Side-chain recognition between a minibinder and a COQ10 START domain protein

A phenylalanine in a loop of the target, the coenzyme Q-binding protein COQ10 START domain-containing protein from Brettanomyces, lies at a site formed by aromatic strand residues and a largely nonpolar helical face. Charged side chains line the rim. The binder is a helical protein of 78 residues.

Target sequence: MLRTAGTKVCLIGIKRGIPPTFGQCRRFNLSKLIRESGTERYQSYTVNKKFLYPPELVYEVVSSVDKYEQFVPFCRRSFINQRDAKGEPSIAGLEVGFKEFDEAFTCKLHCEKPRLVVAKSVTERLFEFLETEWTIEPLTQTSCNVKLKLKYDFKSTLYNQVSSLFAGKVATVMTRSFEKRSYELFKKREAHKSAMKAKPAKVTDSAD

Starting binder sequence: QGMSPESKAQEIFAINLIRSIQAKIDYLKRNLKSGEDKKLLKELIRLKSFFDMMYQLFLIDEKQEAEERKRKEEEEQE

Structure prediction before any mutation:
């Protein structure tokens, strides 16, 4: 007996070699598993979290889109195509994938250092609309309130229904991934400072 | 352990849905008769992969919670 007794919804028909149930499975209407009407077509999630790191460091993590492939879950490739006059990213590319799912997006960015990074997909394959907004509000020199607003609408109602089962997990996991990256960068910089302080000043006195 | 009743129910439901989609994929692979069936099969495999990716978020969420807890413990001992 399977511990996942709820799996019997689809499995009941399989064992029987089952023409009528199997015919229904062939024309399986996923809308019956996912409620149809009354649901918002567009998904919107907000996560707020206090980061115990300098706002400028957090902004560096968030705005360094070309490094997302190093730490963002399912991000296979990331790069910056164009920067604005102030040197902040203005066009970037992301590729997200897992198994047979693989989607590349071009995003247009608006950055207001060190407080704001907004990205909007301009790719019209999977999404009708995809937007992320990162807001970084300084609290102290070493802490900030970070807000992620995630909004999306898939072209396919089925993809929207599937994604709604996972609700705010995308935004939550993203926020924690960026927080972990901020922690790692902060610890790396603190270790580097400690190593520099441990070096004797005698090196600077020598005629090198 | 540590999962709320609602989180556990959502995980069980998601597992059942993944298995249902996989069963449809397996049926089409064995009964592939038309170009339309080929197209549907490809789309279902892609959808299953998307679902699998979204399901991994539960596992990543648990891992991130555990890592955050460890990080806070290390900071308190310093």
């Amino acid at each position: 007996m399977l511990r996942t007794a709820g799996t019997k919804v689809c499995l009941i028909g399989i064992k029987r070699g089952i023409p009528p149930t199997f015919g229904q499975c062939r024309r399986f209407n996923l809308s019956k598993l996912i409620r149809e009407s009354g649901t918002e077509r567009y998904q919107s999630y907000t996560v707020n979290k206090k980061f115990l790191y300098p706002p400028e460091l957090v902004y560096e993590v968030v705005s360094s889109v070309d490094k997302y492939e190093q730490f963002v879950p399912f991000c296979r490739r990331s790069f910056i195509n164009q920067r604005d006059a102030k040197g902040e990213p203005s066009i970037a590319g992301l590729e997200v994938g897992f198994k047979e799912f693989d989607e590349a997006f071009t995003c247009k960015l608006h950055c207001e250092k060190p407080r704001l990074v907004v990205a909007k997909s301009v790719t019209e394959r999977l999404f009708e609309f995809l937007e992320t907004e990162w807001t970084i509000e300084p609290l102290t020199q070493t802490s900030c309130n970070v807000k992620l607003k995630l909004k999306y609408d898939f072209k396919s109602t089925l993809y929207n229904q599937v994604s709604s089962l996972f609700a705010g997990k995308v935004a939550t996991v993203m926020t924690r991934s960026f927080e972990k990256r901020s922690y790692e960068l902060f610890k790396k910089r603190e270790a580097h400072k400690s190593a520099m302080k441990a070096k004797p000043a005698k090196v600077t006195d020598s005629a090198d | 352990q540590g999962m709320s009743p609602e989180s556990k129910a959502q995980e069980i439901f998601a597992i059942n849905l993944i298995r249902s989609i996989q069963a449809k994929i397996d049926y089409l692979k064995r009964n592939l008769k038309s170009g339309e069936d080929k197209k549907l099969l490809k789309e279902l495999i892609r959808l299953k992969s998307f679902f699998d990716m979204m399901y991994q978020l539960f596992l990543i969420d648990e891992k991130q919670e555990a890592e955050e807890r460890k990080r806070k413990e290390e900071e308190e001992q310093e």

All structures here are modeled, so every effect on binding is a prediction and none is a measurement.

The loop phenylalanine is target F74, and the binder's second helix meets it with M53, Q56, L57 and I60. Earlier in that helix, binder L47 and F50 lie against target Y159. Farther along, binder D61, E65 and E68 pair with basic target residues. The first helix adds contacts from binder F13 and A14. Each trial makes one or two swaps in the binder and is compared with the parent sequence, the best design up to that point.

Trial 1, D37W+L57D, is strongly disfavored by the calculation. Binder L57 rests against target F74, V170 and V173, whereas aspartate keeps only V170. The pose shifts, and binder I60 also loses F74. Position 37 has no stable target contact in either form, so the likelier cause is a short, charged side chain placed on a nonpolar patch.

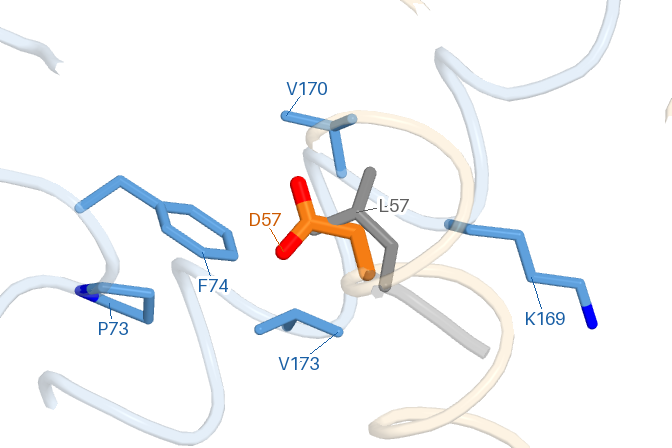
L57D is shown with the old side chain in gray, the new one in orange, and target P73, F74, K169, V170 and V173 in blue. Each close-up shows one of several predicted models, with close polar atoms joined by dashes; some don't hold up in repeat predictions, and the text doesn't count them.

Trial 2, K24D+E78D, is predicted to be neutral. In a shifted pose, binder D24 reaches target V9, while the terminal residue gives up a glancing contact with target K187. Both swaps lie outside the central interface, which may be why they matter little.

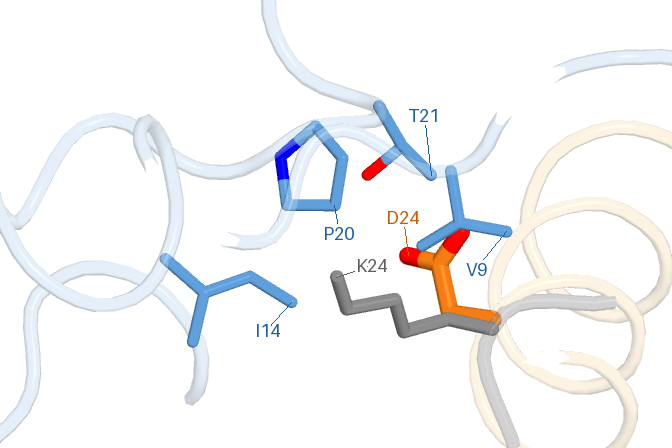
K24D is shown near target V9 and I14, with the old binder overlaid on the new pose.

In trial 3, F51R+D61K leaves predicted affinity about the same. Binder F51 touches target V162, L165 and F166, and arginine retains only V162. Reversing the charge at binder position 61 removes salt bridges to target K169 and R176, although the lysine lies along K169 and V173. The contacts do not explain why these losses cost so little.

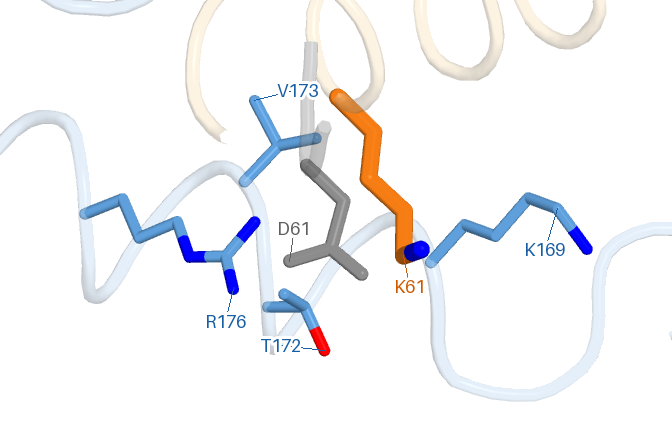
D61K is shown with target K169, T172, V173 and R176.

Trial 4, D37E+R71Y, is computed to be neutral. Binder position 37 remains off the interface. Binder R71 leans on target Y183, but tyrosine finds no lasting partner, suggesting that this outlying contact is dispensable.

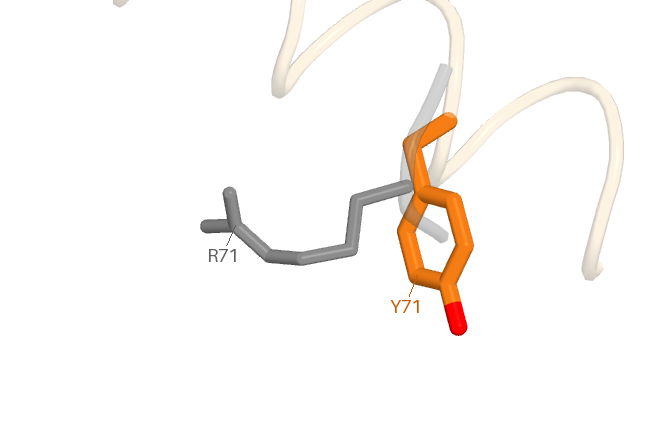
R71Y is shown with the old binder overlaid on the new pose and no target residue near enough to draw.

Trial 5, Y27D+I60K, is neither favored nor disfavored by the calculation. Binder position 27 has no regular contact with the target. At position 60, lysine preserves the contacts with target P73 and V173 but loses F74. Its methylene chain plausibly supplies part of the nonpolar surface that isoleucine provides.

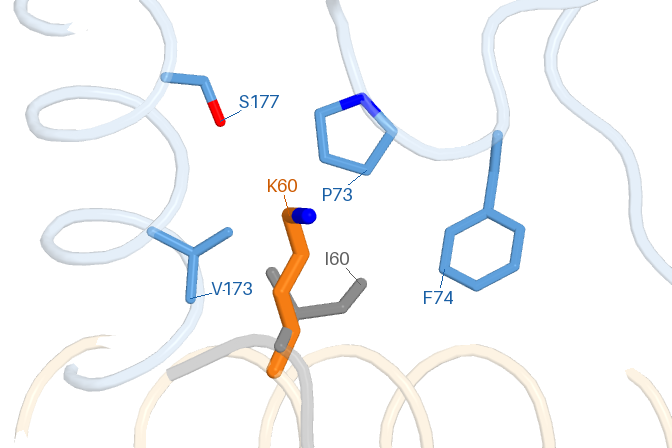
I60K is shown with target P73, F74, V173 and S177.

The single swap of trial 6, L47I, is predicted to be neutral. Isoleucine maintains the contacts with target L158 and Y159 and adds V162 as the pose adjusts. Touching more of the target does not by itself improve predicted binding.

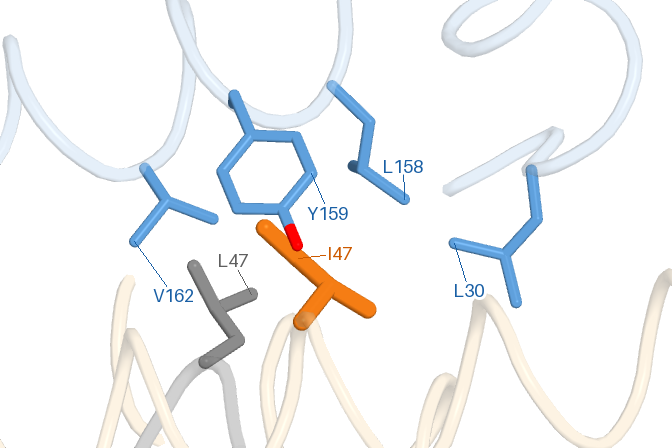
L47I is shown beside target L158, Y159 and V162.

Trial 7, M53E+E65Y, is expected to reduce affinity. Binder M53 sits among target F74, V96, F98 and F101, and glutamate loses V96 and F101. Tyrosine at binder position 65 still touches target R176 but cannot form the salt bridge. The cost of stripping water from a carboxylate in an aromatic pocket is a likely explanation, though the lost ion pair may contribute.

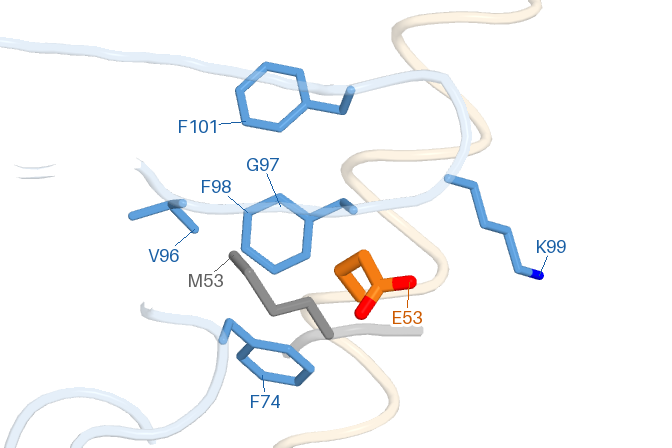
M53E is shown among target F74, V96, F98 and F101.

In trial 8, R19Y+Q56W gives a comparable predicted binder. Neither residue at binder position 19 engages the target. Tryptophan at 56 meets target F74 and F98 just as glutamine does, so the larger ring gains no new partner.

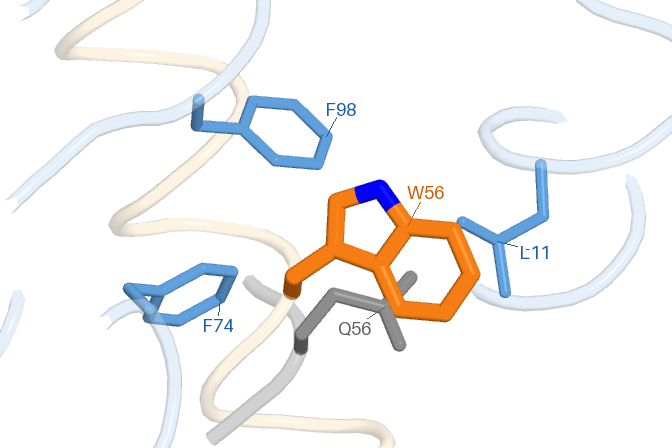
Q56W is shown with target L11, F74 and F98.

Trial 9, F13L+L57W, is computed to be neutral. Binder W57 keeps target F74, V170 and V173 and extends to P73 and M174. Meanwhile, binder position 13 loses target L165, and binder M54 loses target V170. Gains and losses may cancel, but position 57 appears to accommodate a larger nonpolar group.

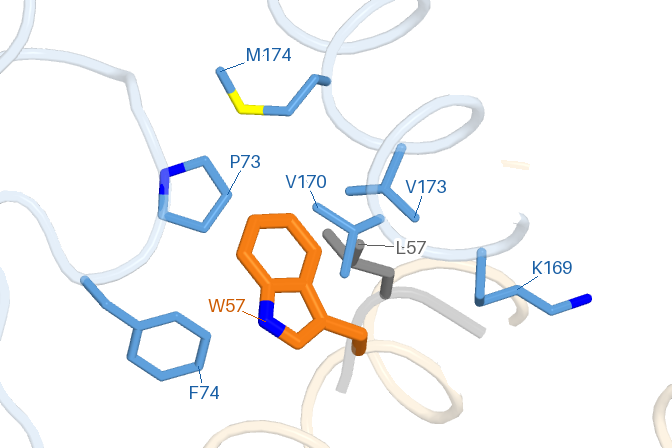
L57W is shown with target P73, F74, V170, V173 and M174.

Trial 10, S20N+E68V, is expected to leave affinity essentially unchanged. Valine removes the salt bridges from binder E68 to target K49 and R176, along with a possible repulsion from target E179. Binder position 20 stays clear of the target. In the shifted pose, binder E62 pairs with target K169, which may offer some compensation.

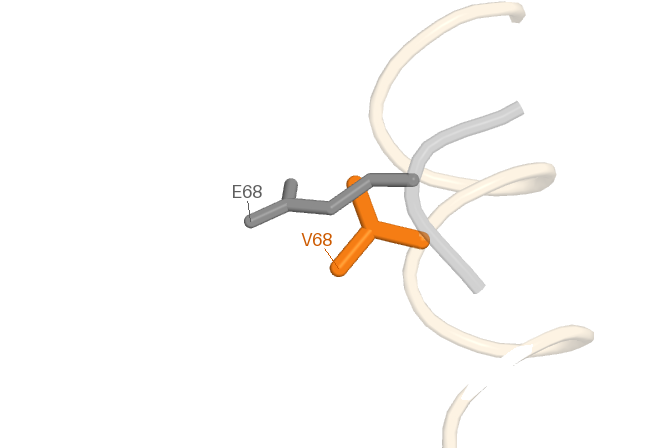
E68V is shown with the old binder superimposed on the new pose and no target residue within drawing range.

Trial 11, S20Q+R46Q, is predicted to be neutral. Binder R46 lies near the like charge of target R125. Glutamine removes that repulsion but only grazes target E100, F101 and Y159, and binder position 20 again has no partner. Relieving the charge conflict seems insufficient on its own.

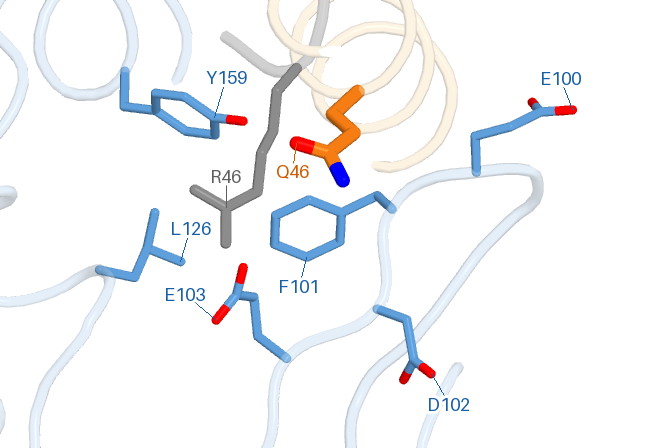
R46Q is shown near target E100, F101, E103 and Y159.

Trial 12, L47M, is favored by the calculation. Methionine touches the same target residues as leucine, L158 and Y159, but the binder settles differently. Binder L17 reaches target V162, binder E62 pairs with target K169, and binder Q64 hydrogen-bonds to target R176, while binder F50 and F51 give up some contacts with the helical face. The flexible, unbranched chain may permit a fit that leucine and isoleucine do not. This variant becomes the parent sequence.

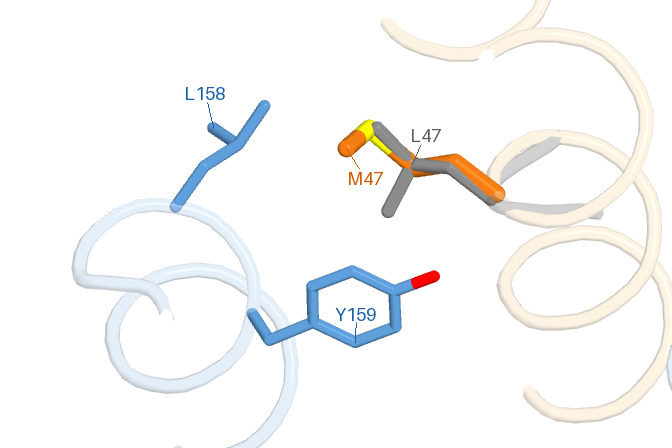
L47M is shown against target L158 and Y159, with the old binder overlaid on the new pose.

Trial 13, S49N+D61T, yields a poorer predicted binder. Binder N49 retains the contacts of serine, including the hydrogen bond to the backbone of target E100. Binder T61 loses target V173 and the salt bridges to K169 and R176, and binder Q64 loses its hydrogen bond to R176. Because lysine at 61 is tolerated without those bridges, the loss of V173 may matter more, although a cost from N49 cannot be excluded.

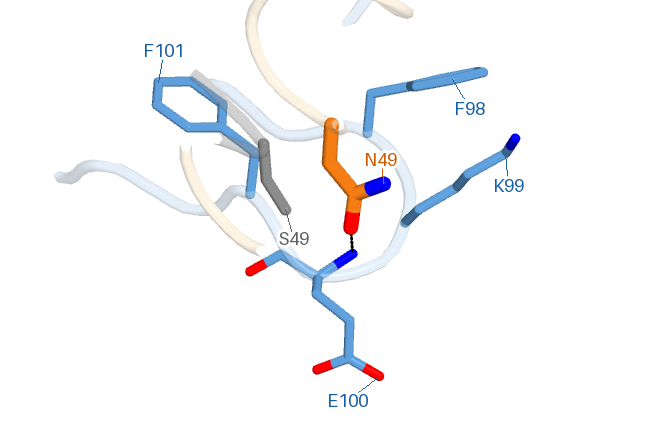
S49N is shown with target F98, K99, E100 and F101.

In trial 14, R46Y+D52E is expected to enhance affinity. In the parent sequence, binder R46 pairs with target E103 but remains close to R125. Tyrosine lies against target E100, F101 and E103 and hydrogen-bonds to E103, R125 and the backbone of D102. An uncharged ring whose hydroxyl can both donate and accept seems suited to this patch of mixed charge. Binder E52 keeps the contact with target F98 and the salt bridge to K99, and now also rests along that lysine. Either swap may contribute, and both are carried forward.

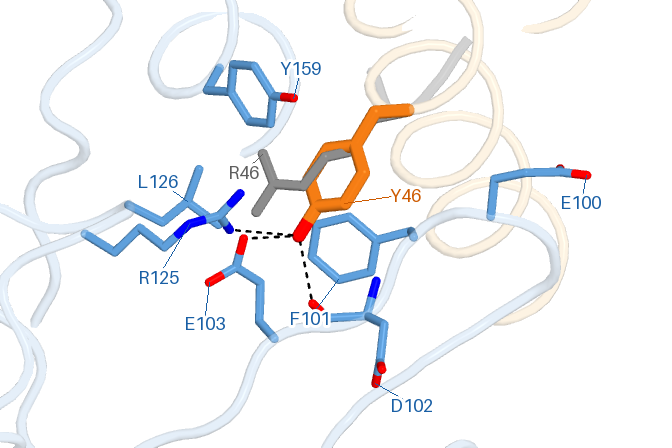
R46Y is shown with target E100, F101, D102, E103 and R125.

Trial 15, M54L+D61Y, is predicted to be beneficial. Binder position 54 exchanges target V170 for S163. Binder Y61 gives up the aspartate's salt bridges and spreads over target K169, T172 and V173. Elsewhere, binder Q10 gains a hydrogen bond to target K169, and binder L57 reaches target P73. Broad coverage by the ring may outweigh exposed ion pairs, but neither swap is tested alone. Both join the parent sequence.

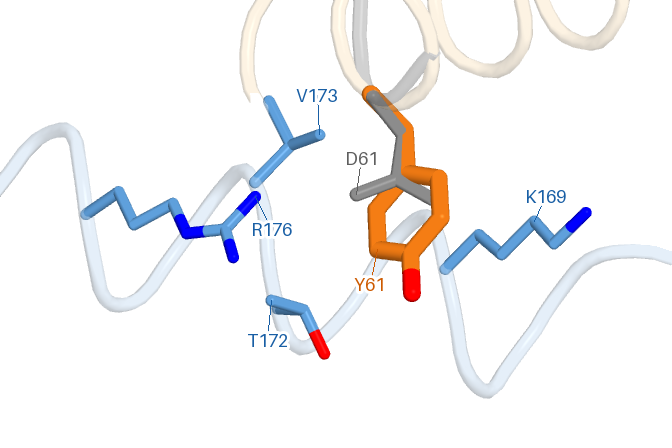
D61Y is shown with target K169, T172, V173 and R176, with the old binder superimposed on the new pose.

Trial 16, K24Q+Y46F, is computed to be neutral. Binder F46 lacks the hydrogen bonds of tyrosine and lies against target F101, R125 and L126. Binder Q24 gains a hydrogen bond to the backbone of target I14. The ring at 46 may therefore matter more than its hydroxyl, unless the new contact at 24 masks a loss.

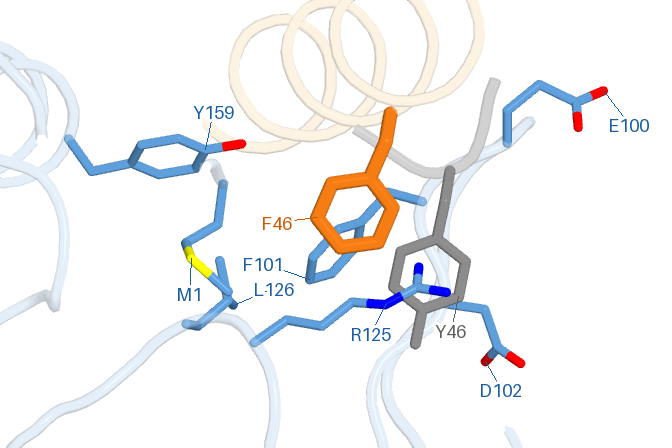
Y46F is shown near target E100, F101, R125 and L126.

Trial 17, L44Q+L57P, is predicted to be severely deleterious. Binder position 44 has no persistent target contact before or after. At 57, proline loses target P73 and F74 and sits against K169, V170 and V173. Proline also lacks the backbone amide hydrogen that a helix uses, so it probably distorts the main binding helix. An effect of Q44 on the binder's own fold remains possible.

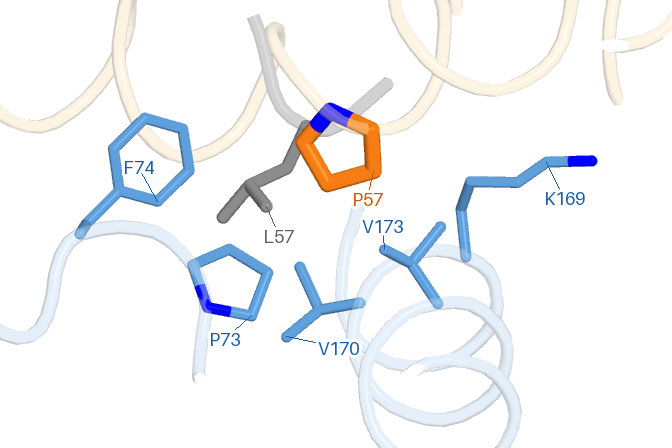
L57P is shown with target P73, F74, K169, V170 and V173.

In trial 18, R19V+Q56W makes no appreciable difference to predicted binding. Binder position 19 stays away from the target, and W56 retains the contacts with target F74 and F98. As in trial 8, added aromatic bulk here brings no evident advantage.

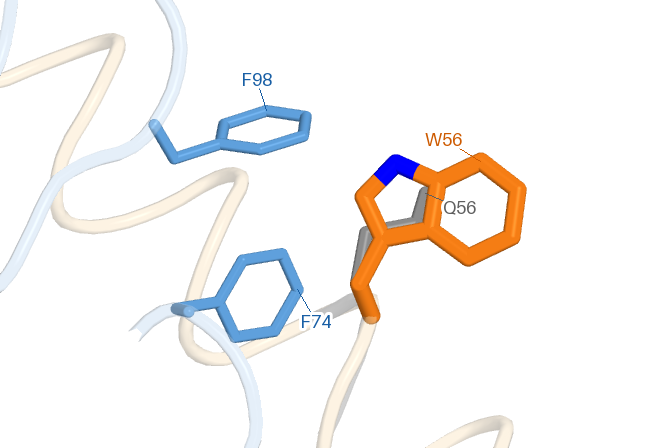
Q56W is shown beside target F74 and F98.

The best design overall is that of trial 15, which carries R46Y+L47M+D52E+M54L+D61Y. It is a far better predicted binder than the starting sequence, and its interface is modeled with confidence.

Final binder sequence: QGMSPESKAQEIFAINLIRSIQAKIDYLKRNLKSGEDKKLLKELIYMKSFFEMLYQLFLIYEKQEAEERKRKEEEEQE

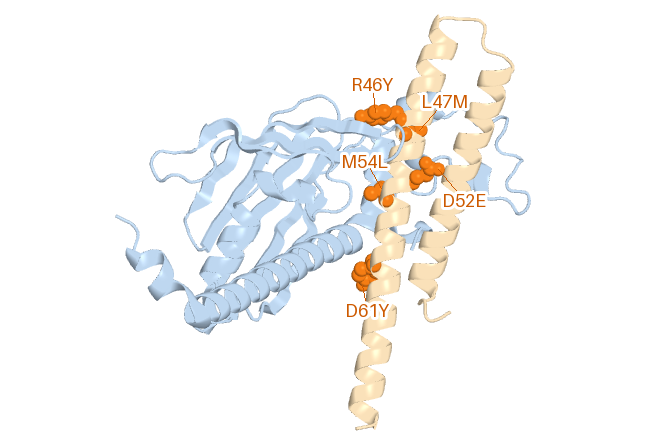
The final complex is shown with the target in pale blue, the binder in pale orange, and the side chains that differ from the start as orange spheres.

For this target, the predictions favor an unbroken helix with a nonpolar center. Binder M53 fills the pocket formed by target F74, V96, F98 and F101, while leucine at binder position 57 covers target P73, F74 and V170, with room for tryptophan. Binder F50 and F58 add aromatic contacts, although no trial varies them. Acidic residues at 53 or 57 and proline at 57 are best avoided, as is the combination S49N+D61T, with the caution that all of this evidence comes from paired swaps.

Around that center, the predictions favor methionine at binder position 47 against target L158 and Y159, the only gain traced to a single swap. They also favor an aromatic ring at 46, beside target F101 and R125, together with glutamate at 52 against target K99. Tyrosine at binder position 61, lying across target K169, T172 and V173, is favored in company with leucine at 54. Binder positions 51, 56, 60, 68 and 71 tolerate the swaps tried, with no predicted gain.